# Substitutions in a minibinder against a PemK/MazF family toxin

The starting design was a 67-residue minibinder modelled against a type II toxin-antitoxin system PemK/MazF family toxin from Halobacteria. Every structure here was predicted, and binding outcomes were computed from those models rather than measured.

Target sequence: MAYPQSAIVIAEDPFGNAPKRPYLILSNDHVPFYGQEYIAVVITTTARTEAIELTTNRFEKGRLPQMSYVSPWSVLTLKDWMITKQPAKATDTTVDDVRQEMEAYLRTD

Starting binder sequence: DNVDRLIEVIIEQAEKGWYLLNAEIYTYNGHRRLLMKFVRYDPETRKPTEVKILLLDLVTQEVEEVN

Here is the predicted structure of the unmutated complex.
């Protein structure tokens, strides 16, 4: 089963050396590789001014065990086989906010 | 706009078997560029096998390969 936009998943590090960690799925079902690959951003427990704090109201379903933050600048491609489970789902508003922060991060000004 | 371009690049590279590992901004000669590191995976071992670097100019939106 493919992971929808806003899913919060646990996946292996691409190099296989680090512990599994959470990611927020940004891609929707319109991408040509949906179900095999996903565009995602890293979720961390390190608070940073520029990161988006995953407060309780940002979860549609489930939760994470520690206060967590989305890093809008840490974009990557996840392969479906890297994902081991989906403990949570964020709100659509959270995804919108992440995209807005990505836009600010990549502005030419 | 630059997010749309970034997504377009990611999809184009994925169609060629290249997957974005990370990206970071740097400035050269007053130009902000996004340095994107892509990898290929061995289909049998699922380990990274090849790396390439693409530079996305955040003003012109042109992509340049660096080796």
């Amino acid at each position: 089963m493919a992971y929808p936009q806003s899913a919060i998943v646990i996946a292996e590090d691409p190099f296989g050396n680090a512990p599994k960690r959470p990611y927020l799925i940004l891609s929707n079902d319109h991408v040509p590789f949906y179900g095999q690959e996903y565009i995602a951003v890293v979720i961390t427990t390190t608070a940073r001014t520029e990161a988006i704090e995953l407060t309780t109201n940002r979860f549609e379903k489930g939760r994470l065990p520690q206060m967590s933050y989305v890093s809008p600048w840490s974009v990557l491609t996840l392969k479906d086989w890297m994902i081991t489970k989906q403990p949570a789902k964020a709100t659509d508003t959270t995804v919108d906010d992440v995209r807005q922060e990505m836009e600010a991060y990549l502005r030419t000004d | 706009d630059n997010v749309d371009r970034l997504i377009e690049v990611i999809i184009e590279q994925a169609e060629k078997g290249w997957y974005l590992l990370n990206a970071e901004i740097y400035t050269y000669n007053g130009h902000r560029r996004l340095l994107m590191k892509f990898v290929r995976y061995d289909p049998e071992t699922r380990k990274p096998t090849e790396v390439k670097i693409l530079l996305l100019d955040l003003v012109t939106q042109e992509v340049e390969e660096v080796n």

The binder's helix lay across target Val31, Pro32, Phe33 and Ile39, with its N-terminal end against the target helix bearing Met102 to Leu106. Its first strand paired with the target strand at Thr77. Its second strand and loops reached target Pro14, Phe15 and Trp81 at one end, and Tyr105 to Thr108 at the other. Each step was compared with the baseline, the best design up to that point.

## The helix and the loop beside target Thr108

Step 1 combined Leu6→Ala + Glu15→Asp + Val59→Leu. In the helix, Leu6 had grazed target Leu106 and Glu15 had grazed target Pro32, while loop residue Val59 had rested on target Thr108. Computed binding fell sharply, and the variant was discarded. It had no reliably predicted placement on the target, and no single substitution could be blamed.

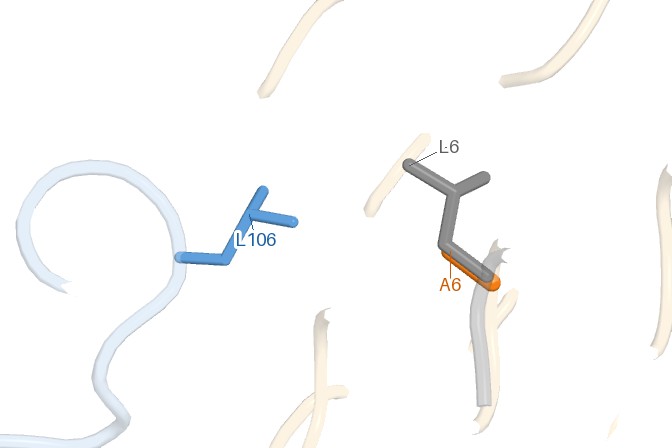
Leu6→Ala near target Leu106, with the variant laid onto the earlier pose; in close-ups the old side chain is gray, the new one orange and target residues blue. Only one of the repeated predictions is pictured each time, with dashes for its possible hydrogen bonds; the text counts only contacts that most of the models share.

Step 2 tested Val59→Glu alone, at the same contact with target Thr108. Computed binding held steady, so the baseline kept valine. Glutamate also lay against Thr108, suggesting that this loop position did not require a hydrophobic residue.

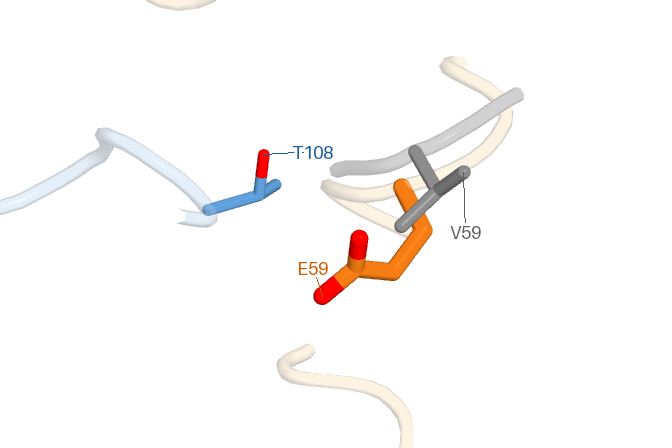
Val59→Glu beside target Thr108.

## The paired strand and the loop at target Trp81

Step 3 introduced Leu20→Tyr in the first strand. Leucine had nestled against target Val75 and Leu76 while its backbone hydrogen-bonded to target Thr77. A steep drop in computed binding followed, and leucine stayed. The variant could not be placed with confidence; possibly the larger ring did not fit where the two backbones had to meet.

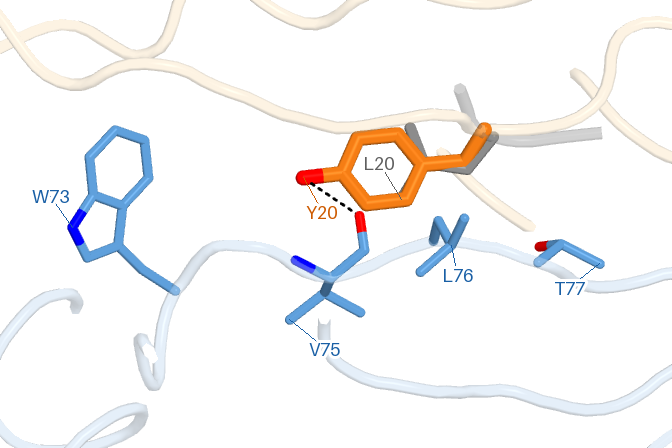
Leu20→Tyr with target Trp73, Val75, Leu76 and Thr77.

Step 4, Arg46→Gln, replaced a loop residue lying on target Trp81. Computed binding went down, and the substitution was rejected. Glutamine still touched the indole ring, so the contacts did not explain the loss, though its neutral amide may have been a poorer partner than arginine's flat, charged group.

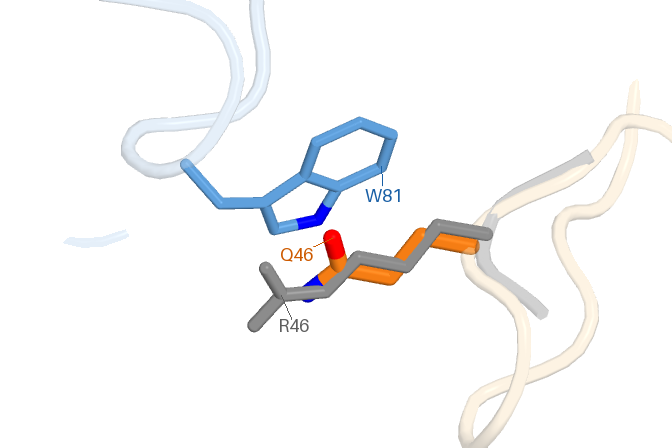
Arg46→Gln against target Trp81.

## The strands near the target's C-terminal end

In step 5, Arg32→Lys altered a second-strand residue that hydrogen-bonded to the backbone of target Tyr105 and Arg107. Computed binding went up, and this variant became the baseline. Lysine preserved those bonds and also settled against target Thr108. Its slimmer tip probably fitted better among the backbone carbonyls at the end of the target helix, where positive charge is generally favorable.

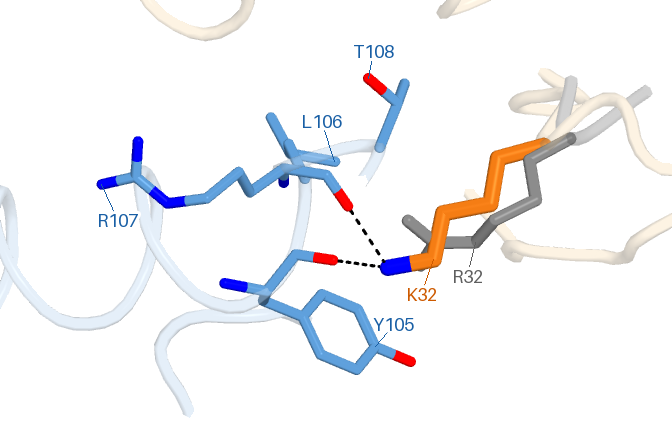
Arg32→Lys with target Tyr105, Leu106, Arg107 and Thr108.

Step 6 made Leu34→Ile on the same strand, where leucine contacted target Leu106. The variant was set aside because computed binding declined. Isoleucine still reached Leu106 and binder Glu15 gained target Phe33, but binder Lys32 lost target Thr108. Branching nearer the backbone may have disturbed the local fit.

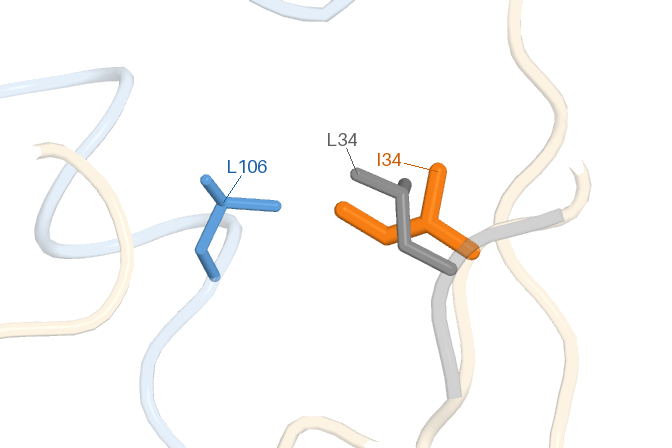
Leu34→Ile against target Leu106.

Step 7, Glu24→Lys, reversed the charge of a first-strand residue with no consistent target contact. Computed binding rose, and Lys24 was carried forward. Lysine made no lasting contact either, leaving the gain unexplained; longer-range electrostatics or an effect on the binder's own fold were possibilities.

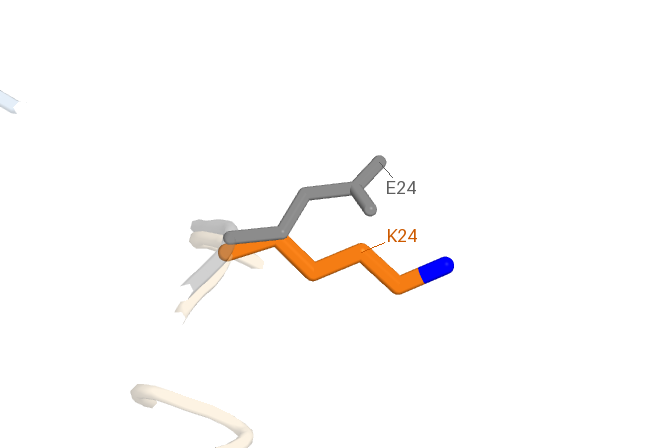
Glu24→Lys, with no target residue close enough to be drawn.

## Around target Phe33, Glu37 and Lys79

Step 8 joined Glu15→Lys + Tyr19→Ala + Arg46→His. Glu15 had only brushed target Pro32, and Arg46 had lain on target Trp81. First-strand Tyr19 had hydrogen-bonded to target Glu37 and Lys79, touching both as well as Thr77. Computed binding increased, and all three substitutions entered the baseline.

Lys15 now leaned on Pro32, His46 remained on Trp81, and Ala19 touched only Thr77. Credit could not be divided among them, but the tyrosine's hydrogen bonds were evidently dispensable in this combination.

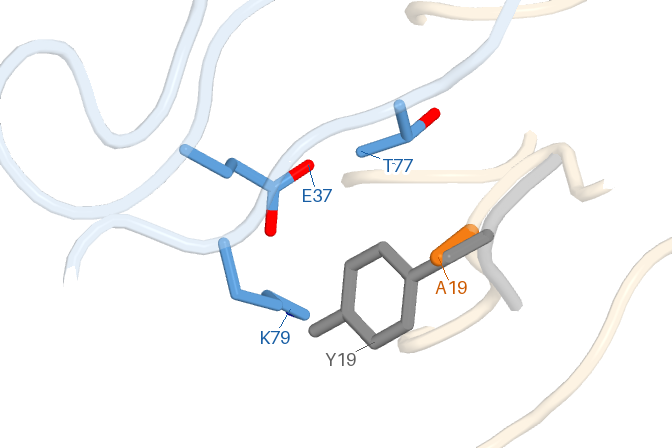
Tyr19→Ala with target Glu37, Thr77 and Lys79.

Step 9 placed Ala14→Ile in the helix, where alanine met target Phe33. Computed binding was essentially unchanged, and alanine remained. Isoleucine kept Phe33 and extended to target Pro32, Glu37, Ile39 and Thr77. There appeared to be room for it, but the wider contact brought no predicted benefit.

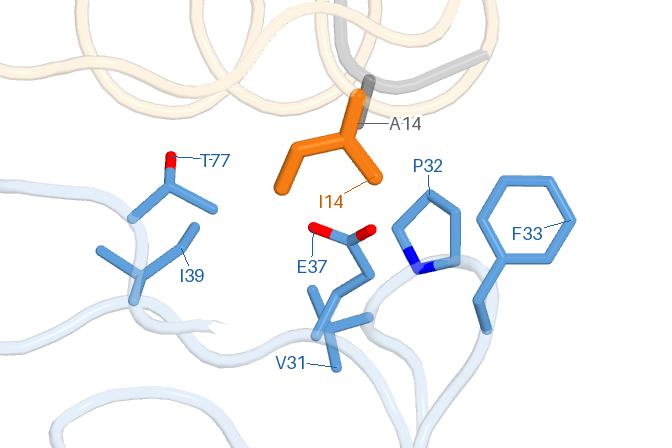
Ala14→Ile among target Val31, Pro32, Phe33, Glu37, Ile39 and Thr77.

## The backbone at target Tyr105 and Arg107

Step 10, Lys32→Ser, shortened the side chain that bonded to the backbone of target Tyr105 and Arg107 and touched Thr108. Computed binding decreased, so lysine was retained. Serine lost the hydrogen bonds and only skimmed Thr108, while binder Leu6 lost target Leu106. The position seemed to need the reach and positive charge that lysine and arginine shared.

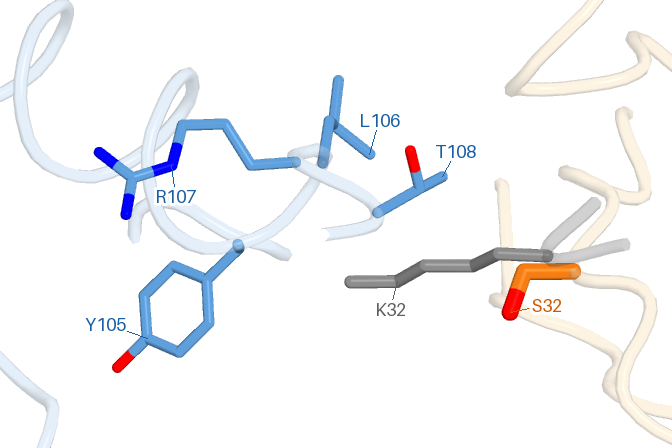
Lys32→Ser with target Tyr105, Leu106, Arg107 and Thr108.

## Across the helix and sheet

Step 11 comprised Ile7→Met + Ala19→Ile + Ala23→Gly. Helix residue Ile7 had been in light contact with target Ile39; in the first strand, Ala19 had sat on target Thr77 and Ala23 had just reached target Trp73. Computed binding went down heavily, and the baseline stood.

Met7 pressed on Ile39, Ile19 added target Lys79, Gly23 had no stable contact, and binder Leu21 gained target Pro14. However, binder Leu34 lost target Leu106 and binder Tyr41 lost Lys79. Glycine may have loosened the strand, or the larger residues may have shifted the binder, but these effects were not separated.

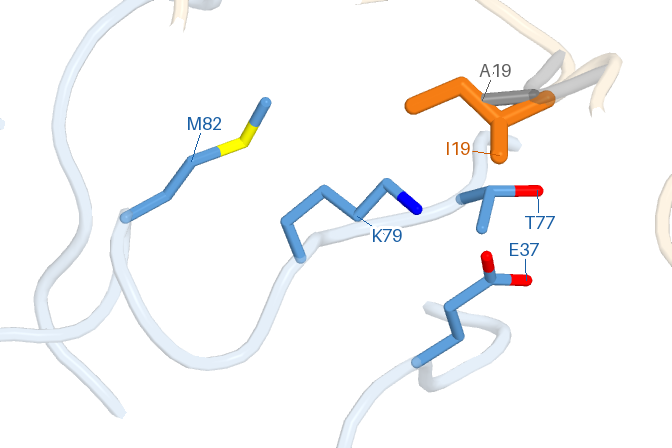
Ala19→Ile with target Glu37, Thr77, Lys79 and Met82.

Step 12 applied Ile11→Val + Tyr41→His + Leu58→Phe. Helix residue Ile11 had touched target Pro32, and loop residue Leu58 had touched target Leu106. Second-strand Tyr41 had spanned target Pro14, Lys79, Trp81 and Met82. Computed binding weakened, and none was adopted.

Val11 and Phe58 kept their partners, but His41 retained only Trp81. Binder Leu34 lost Leu106, while binder Lys32 came to rest on Leu106 and Arg107. Both the smaller ring at position 41 and crowding near Leu106 were plausible causes.

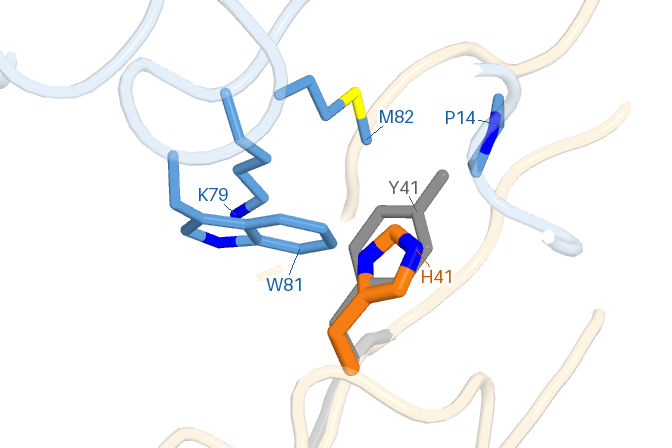
Tyr41→His with target Pro14, Lys79, Trp81 and Met82.

## The helix near target Pro32

Step 13 combined Gln13→Glu + Ala14→Ser + Pro48→Ile. Gln13 had no regular target partner, Ala14 had met target Phe33, and loop residue Pro48 had lain on target Phe15. With little change in computed binding, the baseline was kept. Ser14 exchanged Phe33 for a hydrogen bond to target Glu37, Ile48 stayed on Phe15, and Glu13 remained unengaged. Binder Leu21 gained target Pro14. The substitutions may each have been neutral or may have offset one another.

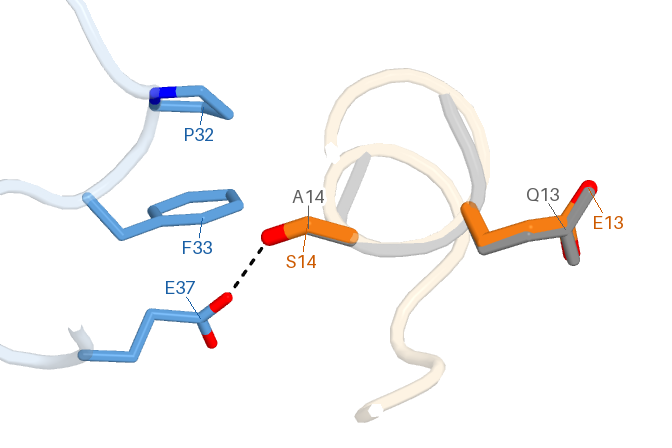
Ala14→Ser and Gln13→Glu near target Pro32, Phe33 and Glu37.

Step 14, Ile11→Phe, enlarged the helix residue on target Pro32. Computed binding stayed about level, and isoleucine was kept. The ring covered target His30, Val31, Pro32 and Ile39, and binder Ala14 also reached Pro32. This patch apparently accepted extra hydrophobic bulk without rewarding it.

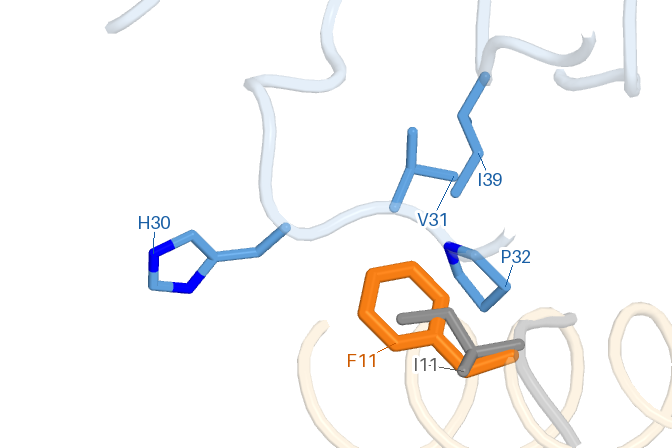
Ile11→Phe against target His30, Val31, Pro32 and Ile39.

## Target Leu106 and Glu37

Step 15 made Leu58→Met in the loop touching target Leu106. Computed binding was lower, so leucine stayed. Methionine still contacted Leu106, but binder Leu34 no longer did, and binder Lys32 lost target Thr108. Phenylalanine here had also accompanied the loss of Leu34's contact, suggesting that leucine's shape let these neighbors pack together.

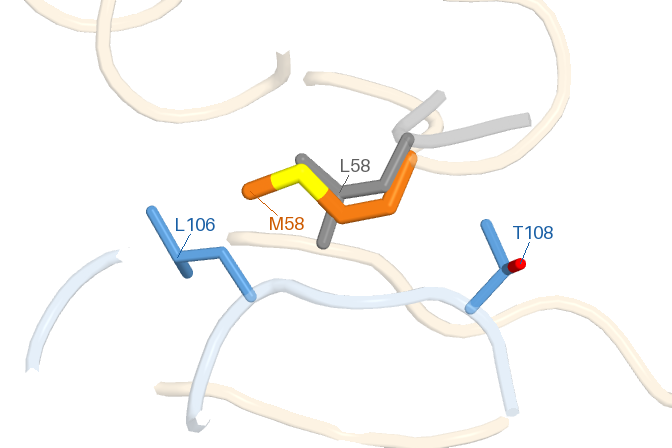
Leu58→Met with target Leu106 and Thr108.

Step 16 introduced Ala14→Arg at the helix contact with target Phe33. Computed binding dropped substantially, and the variant was rejected. Arginine kept Phe33 and formed a salt bridge with target Glu37, but came close to the positively charged target Lys79. Binder Lys15 lost target Pro32 and binder Leu34 lost target Leu106, although binder Leu21 gained target Pro14. Since isoleucine and serine had been tolerated, arginine's length and repulsion from Lys79 probably outweighed the salt bridge.

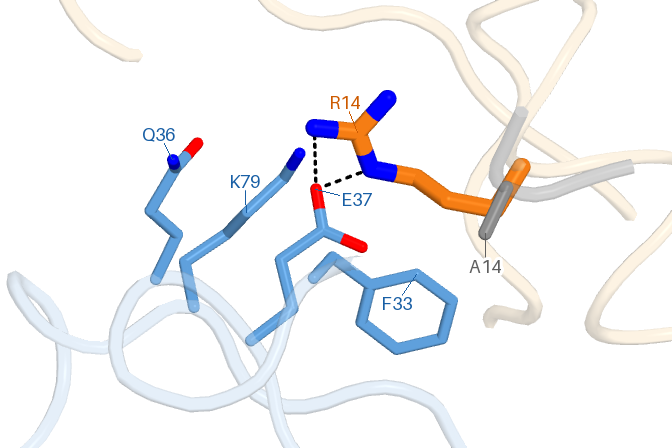
Ala14→Arg with target Phe33, Gln36, Glu37 and Lys79.

## The resulting interface

The best design came from step 8 and carried Glu15→Lys + Tyr19→Ala + Glu24→Lys + Arg32→Lys + Arg46→His. Its computed binding was far above that of the starting design, and its interface was confidently predicted. Binder Asp1 and Asp4 formed salt bridges with target Arg99, though Asp1 also lay near the like-charged target Glu103.

Final binder sequence: DNVDRLIEVIIEQAKKGWALLNAKIYTYNGHKRLLMKFVRYDPETHKPTEVKILLLDLVTQEVEEVN

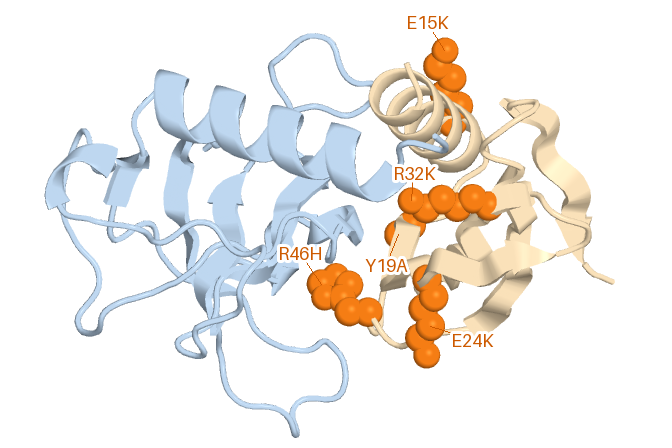
The whole final complex, with the target pale blue, the binder pale orange and side chains that differ from the start as orange spheres.

## What the predictions favored for this target

The predictions favored leucine at binder position 20, with its backbone paired to target Thr77, and leucines at 34 and 58 against target Leu106. Position 32 called for a long, positive side chain, preferably lysine, to reach the backbone of target Tyr105 and Arg107. Tyr41 covered the patch around target Trp81 most broadly, although its contribution was not isolated. Lys24 helped without a clear contact, while Lys15, Ala19 and His46 were supported only as a set.

Binder positions 11 and 59 tolerated alternatives, and position 14 accepted uncharged residues from alanine to isoleucine. The models disfavored tyrosine at 20, arginine at 14, serine at 32, glutamine at 46 and reshaping the leucines around target Leu106. Additional contacts did not by themselves raise computed binding.